Biochemist: What surface does this binder cover? It is a 64-residue minibinder against a YbgA family protein from Clostridium, or possibly one domain of it.

The target sequence is: MTIKEDRKNIDILWSKYKYVVMERSYKEYKEISKNIGLNNYTYKEFNEKLNKVIKEAPMKSQVINTVHHIWGYFKKVATEEEKTCLFEMIKEFEENRKDLTEIKKLLKEYAIKYESKYLLHSYYFDYN

The starting binder is: SLMAQIDLADYIFAEALDKYIEKLKEELKGKEGGDEIVQSIKLSLWSEWWEVVAKLEEKWFAMQ

Computed backbone of the complex, before any changes:
């Protein structure tokens, strides 16, 4: 693979995994983002780093941060009822009354309704 | 590439915001309502930034 092909393939793969990484570790999300932006990875190095991080389980605080980030896609188009529904579910998740699968189901419904093509191409909805 | 620039910008913005929020915490330390003000500003700034990132990511995807 050429250096140009490496960079394109890294961008594509990262675009699918960035929110999977973020809900596991915001620190790792920032580190990987920095290194991609600085062209500090070969594809092999990136793939090894990515695979190490995605083996970790989501962490509650990181999950909540990631859901807030994804809400940015809907902030200006969602109804007040949709906002309330999500933020009530975040509170229930924080209090251990809902699980991550329920939040991701709701977020996927919003991504479909509002035709967020980037989010729907992401693996975020395929991981828990 | 555009995605690489988005990722670097997000890193830079996140670091700058964290640093600013720590300064704000110190300035409001011990003041009545200071913690609530810091949290309000933090959430507002992050919310605006995440909306910007979302628009850029959608634009990047449209170009693929």
């Amino acid at each position: 693979m050429t250096i140009k092909e490496d960079r394109k393939n890294i961008d594509i793969l990262w675009s699918k995994y960035k929110y999977v990484v973020m809900e596991r570790s915001y620190k790792e999300y920032k580190e990987i983002s920095k290194n991609i932006g600085l062209n500090n990875y070969t594809y092999k190095e990136f793939n090894e780093k990515l695979n190490k991080v995605i083996k970790e389980a989501p962490m509650k605080s990181q999950v909540i941060n990631t859901v807030h980030h994804i809400w940015g896609y809907f902030k200006k188009v969602a109804t007040e009822e949709e906002k309330t529904c999500l933020f009530e579910m975040i509170k229930e998740f924080e209090e251990n009354r809902k699980d991550l699968t329920e939040i991701k189901k709701l977020l996927k419904e919003y991504a479909i309704k509002y035709e967020s093509k980037y989010l729907l191409h992401s693996y975020y909805f395929d991981y828990n | 590439s555009l995605m690489a620039q988005i990722d670097l910008a997000d890193y830079i913005f996140a670091e700058a915001l964290d640093k600013y929020i720590e300064k704000l915490k110190e300035e409001l330390k011990g003041k009545e309502g200071g913690d609530e003000i810091v949290q309000s500003i933090k959430l507002s700034l992050w919310s605006e930034w995440w909306e910007v990132v979302a628009k850029l990511e959608e634009k990047w995807f449209a170009m693929q």

Structural biologist: It covers a mostly helical face rich in lysines and aromatic residues. The binder's first helix lies along target Y29, K30, S33, K34 and G37. Its second crosses target H68, H69 and Y73, reaching K75 and K76 in a loop as well as the patch around Y118. All the structures and outcomes here are computed, with no measured affinities behind them.

Biochemist: Take the starting binder as the template, meaning the best design so far. What does E57Y do?

Structural biologist: Binder E57, on the second helix, forms a salt bridge with target K18, hydrogen bonds to Y19 and Y73, and rests against Y19 and Y118. The design scores about level with the template. Tyrosine gives up the polar links and lies against K18 and Y118, while binder E58 loses some contacts. The ring's packing may offset those losses.

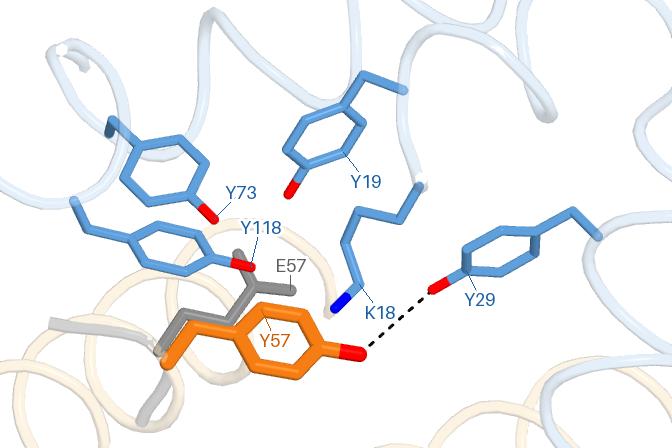
Binder mutation E57Y, with the old side chain gray, the new one orange, and target K18, Y19, Y29, Y73 and Y118 blue. The close-ups each come from a single predicted structure, whose polar contacts are dashed; the discussion ignores those that don't recur across predictions.

Biochemist: And E58D, next door?

Structural biologist: Binder E58 touches target Y73, S116 and Y118, with hydrogen bonds to S116 and the Y118 backbone. Predicted binding hardly changes. The shorter aspartate only grazes those residues, which suggests that the glutamate's contacts contribute little.

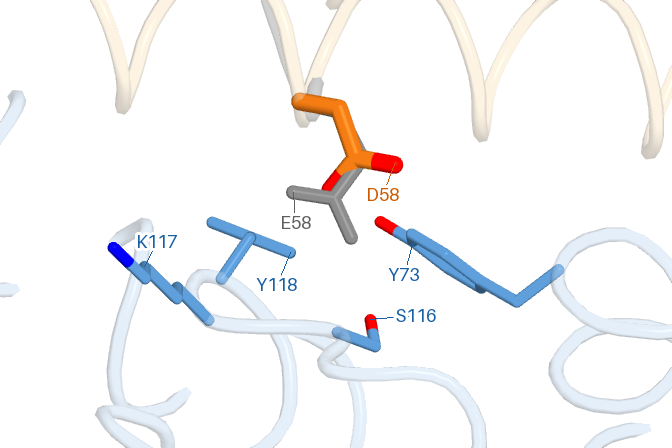
E58D beside target Y73, S116, K117 and Y118.

Biochemist: What about S47Q, earlier in that helix?

Structural biologist: Binder S47 hydrogen bonds to K75 in the target's loop. This design scores much like the template. Glutamine makes only glancing contact with the lysine, so the hydrogen bond seems dispensable.

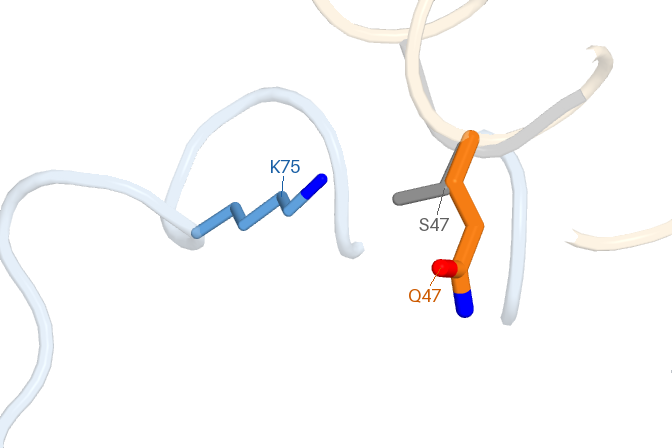
S47Q next to target K75.

Biochemist: How does S47T compare?

Structural biologist: It replaces the same serine at target K75, keeping a hydroxyl and adding a methyl group. Again, predicted binding holds steady. Threonine leans against the lysine without the hydrogen bond, apparently an even exchange.

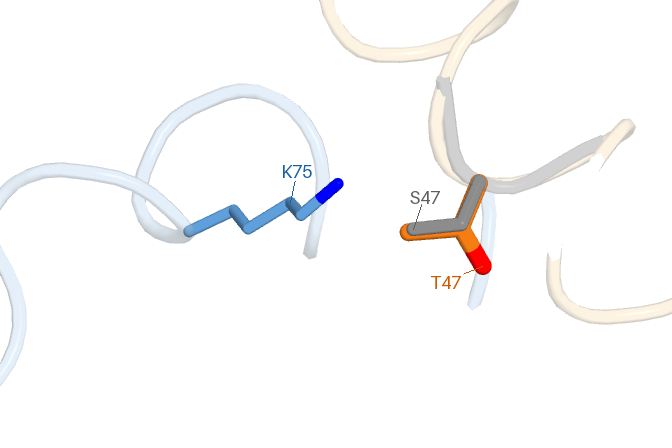
S47T shown with target K75.

Biochemist: What happens with E51S?

Structural biologist: Binder E51 makes salt bridges with target K75 and K76 and lies against K76. The design scores neither clearly above nor below the template. Serine scarcely reaches target G72 and K76, while binder S47 settles against K75. Salt bridges to flexible lysines often gain little over contact with water, which may apply here.

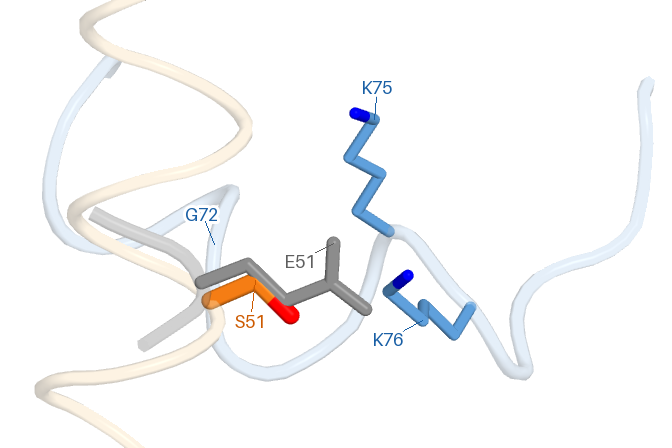
E51S near target G72, K75 and K76.

Biochemist: And a longer side chain, with A54M?

Structural biologist: Binder A54 sits against target Y73. The mutation leaves predicted binding about where it is. Methionine touches target G72 as well as Y73, and binder W50 and W60 gain contacts. However, binder E48 loses its salt bridge to target K75 and binder E58 loosens, so the changes may cancel.

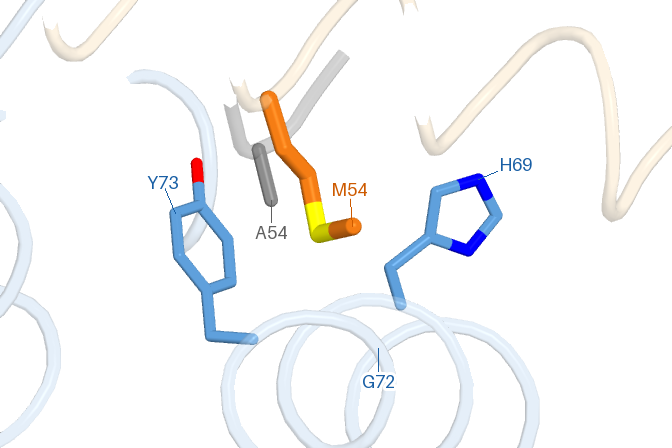
A54M alongside target H69, G72 and Y73.

Biochemist: How does W60L fare?

Structural biologist: Binder W60, near the end of the second helix, lies against target D11, S15 and Y118. The design scores on a par with the template. Leucine finds no lasting contact, and binder M3 loses touch with target D11. The contacts don't explain why this costs so little. The starting binder remains the template.

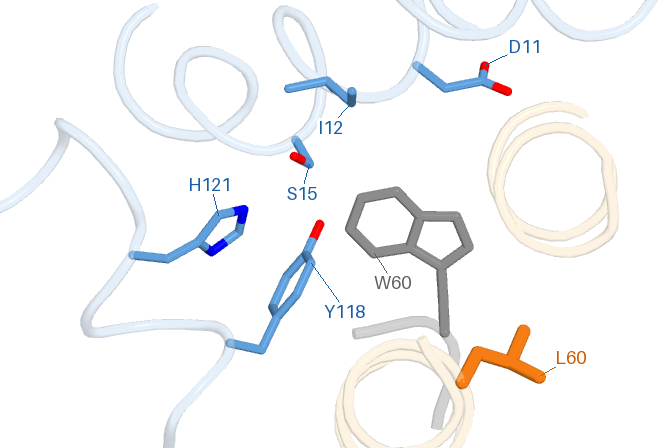
W60L among target D11, I12, S15, Y118 and H121.

Biochemist: What about W46L and W50R together?

Structural biologist: On the binder's second helix, W46 only brushes target Y26, while W50 rests on target H68 and H69. The pair is predicted to boost binding, and this design becomes the template. L46 has no persistent partner, whereas R50 keeps the histidine contacts and adds hydrogen bonds to target N65 and H69. Those bonds or the removal of bulky rings could help, but neither mutation can be credited alone.

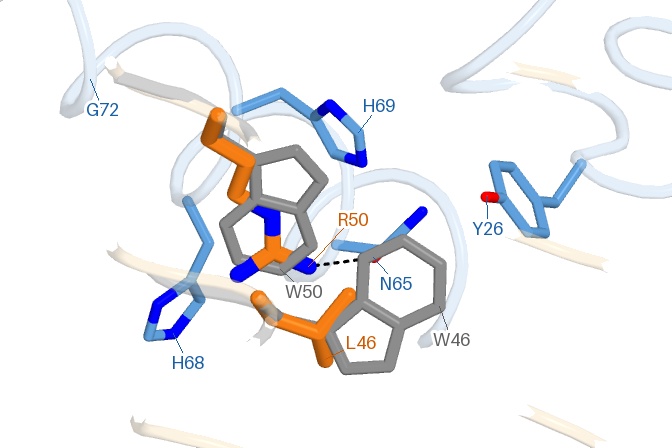
W46L and W50R with target Y26, N65, H68, H69 and G72.

Biochemist: On the first helix, what does A14S do?

Structural biologist: Binder A14 is tucked against target K30. With serine there, the design roughly matches the template. A hydrogen bond to target Y26 replaces the K30 contact, and binder E58 loses its bond to the target's Y118 backbone. Serine is probably small enough to fit the same space.

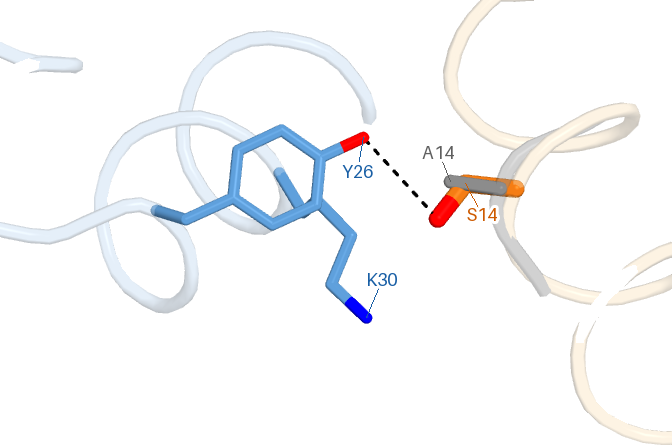
A14S beside target Y26 and K30.

Biochemist: And D10W, a turn away?

Structural biologist: Binder D10 touches target Y29 and hydrogen bonds to it. The design scores far below the template. The binder can't be placed reliably, so there are no new contacts to interpret. A large indole may simply not fit where the short carboxylate sits.

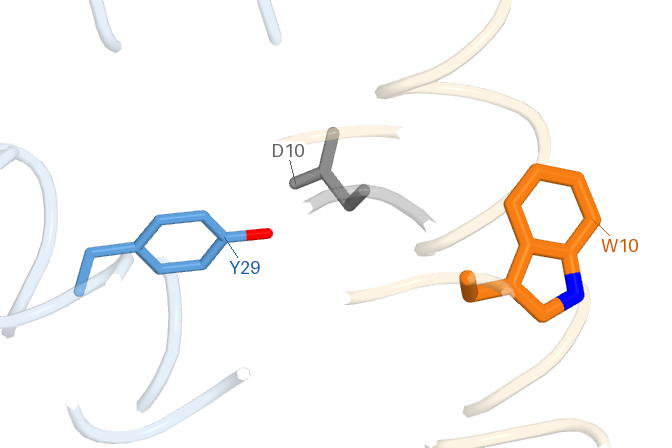
D10W overlaid on the template's pose, near target Y29.

Biochemist: What comes of D7A?

Structural biologist: Binder D7 has a salt bridge to target K18, a hydrogen bond to W14 and contact with S33. The mutation is predicted to boost binding and is carried into the template. Alanine nestles against target S33 and I36. Binder A4 now reaches I36 too, and binder M3 gains target W14 and S15. A methyl group probably lets the helix pack more snugly, without the cost of burying a charge.

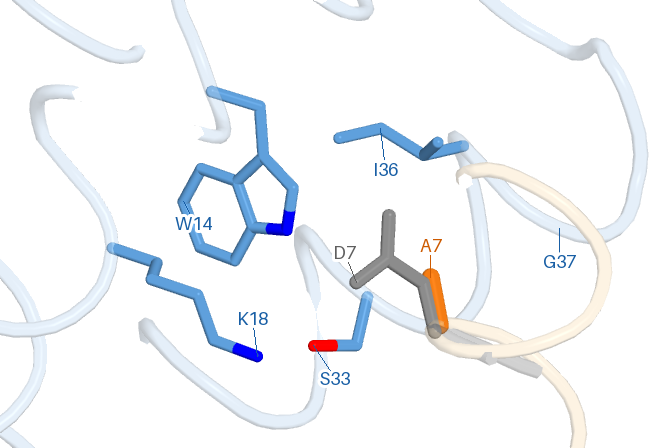
D7A among target W14, K18, S33, I36 and G37.

Biochemist: On that template, what does W60I do?

Structural biologist: Here binder W60 rests against target S15 and Y118. This mutation is predicted to diminish binding sharply. Isoleucine holds no stable contact, and binder M3 leaves target D11, W14 and S15 for Y118. Since leucine is tolerated in the starting binder, losing the ring can't be the whole explanation. This template may depend more on M3's placement, or isoleucine's branching near the backbone may suit the helix poorly.

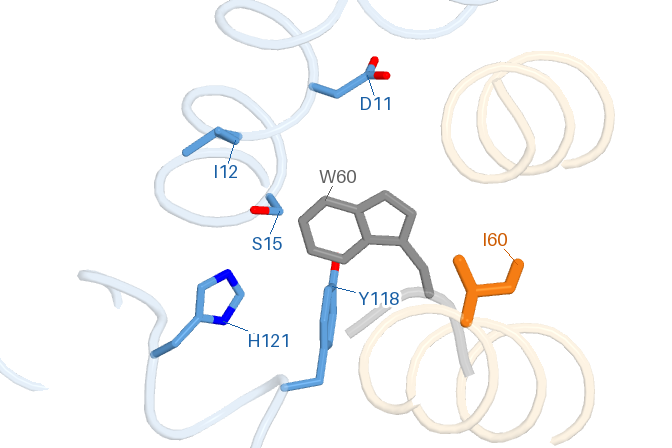
W60I shown with target D11, I12, S15, Y118 and H121.

Biochemist: What about Y11R?

Structural biologist: Binder Y11, on the first helix, lies across target K30 and K34. Arginine puts the design far below the template. It still touches K34, but brings positive charge close to that lysine. Binder L8 also loses target G37 and L38, and binder E15 loses its salt bridge to K30. Repulsion plausibly unsettles this stretch of helix.

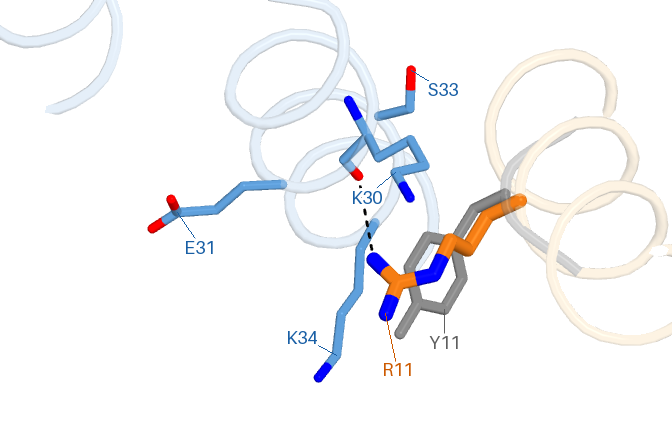
Y11R facing target K30, E31, S33 and K34.

Biochemist: How does A14I turn out?

Structural biologist: It replaces the binder alanine that sits against target K30. Binding is predicted to diminish greatly, and no dependable arrangement of the complex emerges. Given that serine is tolerated, the likely problem is too much bulk in a tight space.

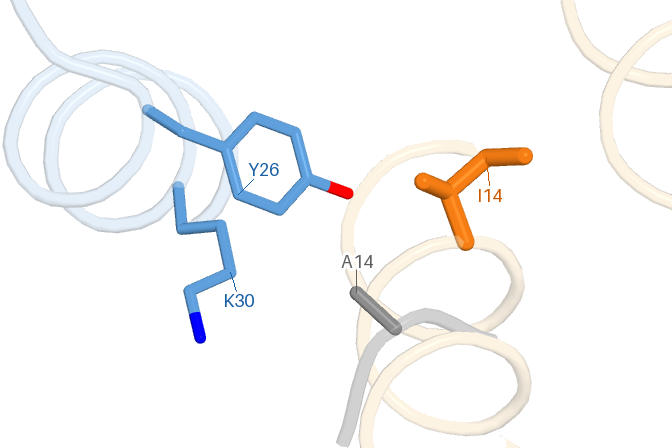
A14I laid onto the template's pose, beside target Y26 and K30.

Biochemist: And Y11Q?

Structural biologist: This puts a neutral amide in place of the binder ring spanning target K30 and K34. The design scores below the template. Glutamine keeps contact with K34 but not K30. Both replacements suggest that the ring's packing along the lysines matters, with arginine's charge perhaps adding a further penalty.

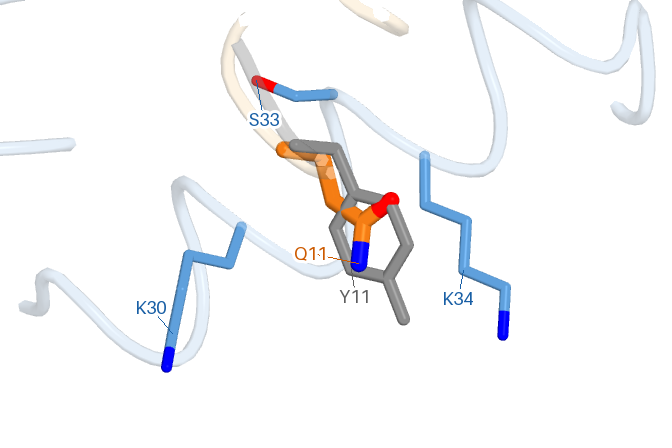
Y11Q near target K30, S33 and K34.

Biochemist: What does A7H do?

Structural biologist: The template's A7 fits against target S33 and I36. With histidine, the design scores far below the template, and the binder's position becomes too uncertain to read contacts. The ring probably crowds a site that accepts aspartate but favors the smaller alanine.

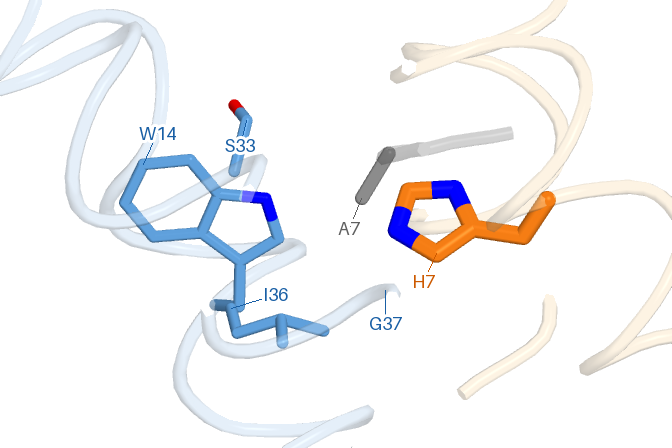
A7H superimposed on the template's pose, with target W14, S33, I36 and G37.

Biochemist: And R50G?

Structural biologist: Binder R50 hydrogen bonds to target N65 and H69 and lies against H68 and H69. The mutation is predicted to boost binding greatly, making this design the template. Glycine itself just skims target H69, G72 and Y73. On the first helix, binder D10 gains a salt bridge to target K18, binder Y11 reaches target S33, and the backbone of binder A14 hydrogen bonds to target Y26. Binder S47 and E58 lose their hydrogen bonds to target K75 and S116, and binder E57 loses packing against K18. Glycine usually destabilizes helices, but removing the side chain may let the whole binder settle more closely.

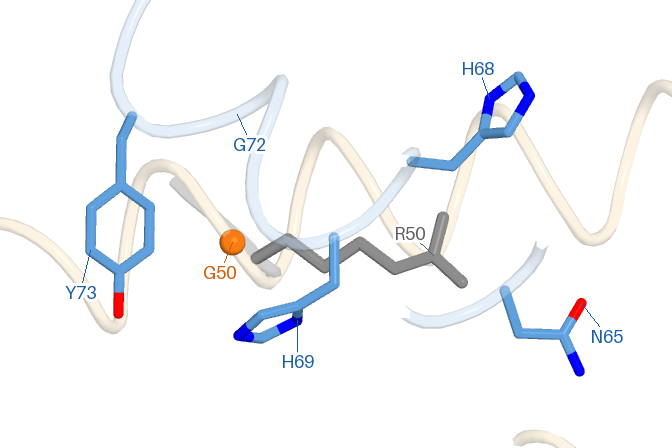
R50G opposite target N65, H68, H69, G72 and Y73.

Biochemist: Which design ranks highest overall?

Structural biologist: That one, which carries D7A, W46L and W50G relative to the starting binder. It scores far above the start, and its interface is predicted with confidence.

Its sequence is: SLMAQIALADYIFAEALDKYIEKLKEELKGKEGGDEIVQSIKLSLLSEWGEVVAKLEEKWFAMQ

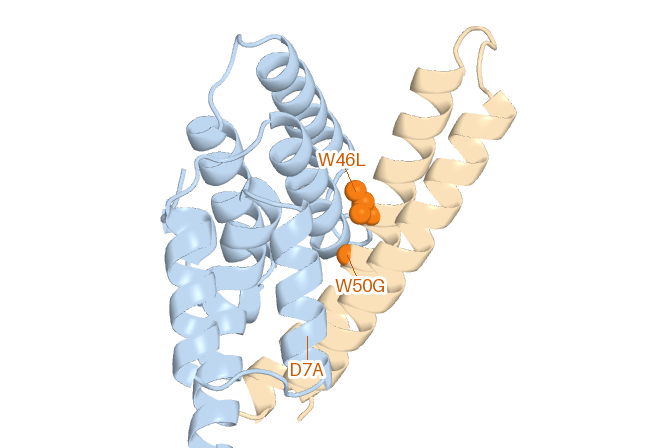
The whole final complex, with the target pale blue, the binder pale orange, and side chains that differ from the start as orange spheres.

Biochemist: So what does this target want from a binder?

Structural biologist: The predictions favor small residues where the helices seem to approach most closely: alanine at binder position 7 against target S33 and I36, alanine or serine at 14 by target Y26 and K30, and glycine at 50 opposite target H69. Around these, they favor keeping binder Y11 along target K30 and K34, the short acidic D10 by target K18 and Y29, and, at least in the later template, W60 against target S15 and Y118.

In the final model, binder L43, L46, W49 and V53 cover the target stretch from I64 to H69, and binder F61 meets target K117, Y118 and H121, though no design isolates their contributions. Acidic residues complement the target's lysines, yet individual polar contacts from binder positions 47, 51, 57 and 58 appear replaceable. The predictions argue against bulk at binder positions 7, 10, 14 and 50, isoleucine at 60, and giving up the aromatic ring at 11, especially for a positive charge.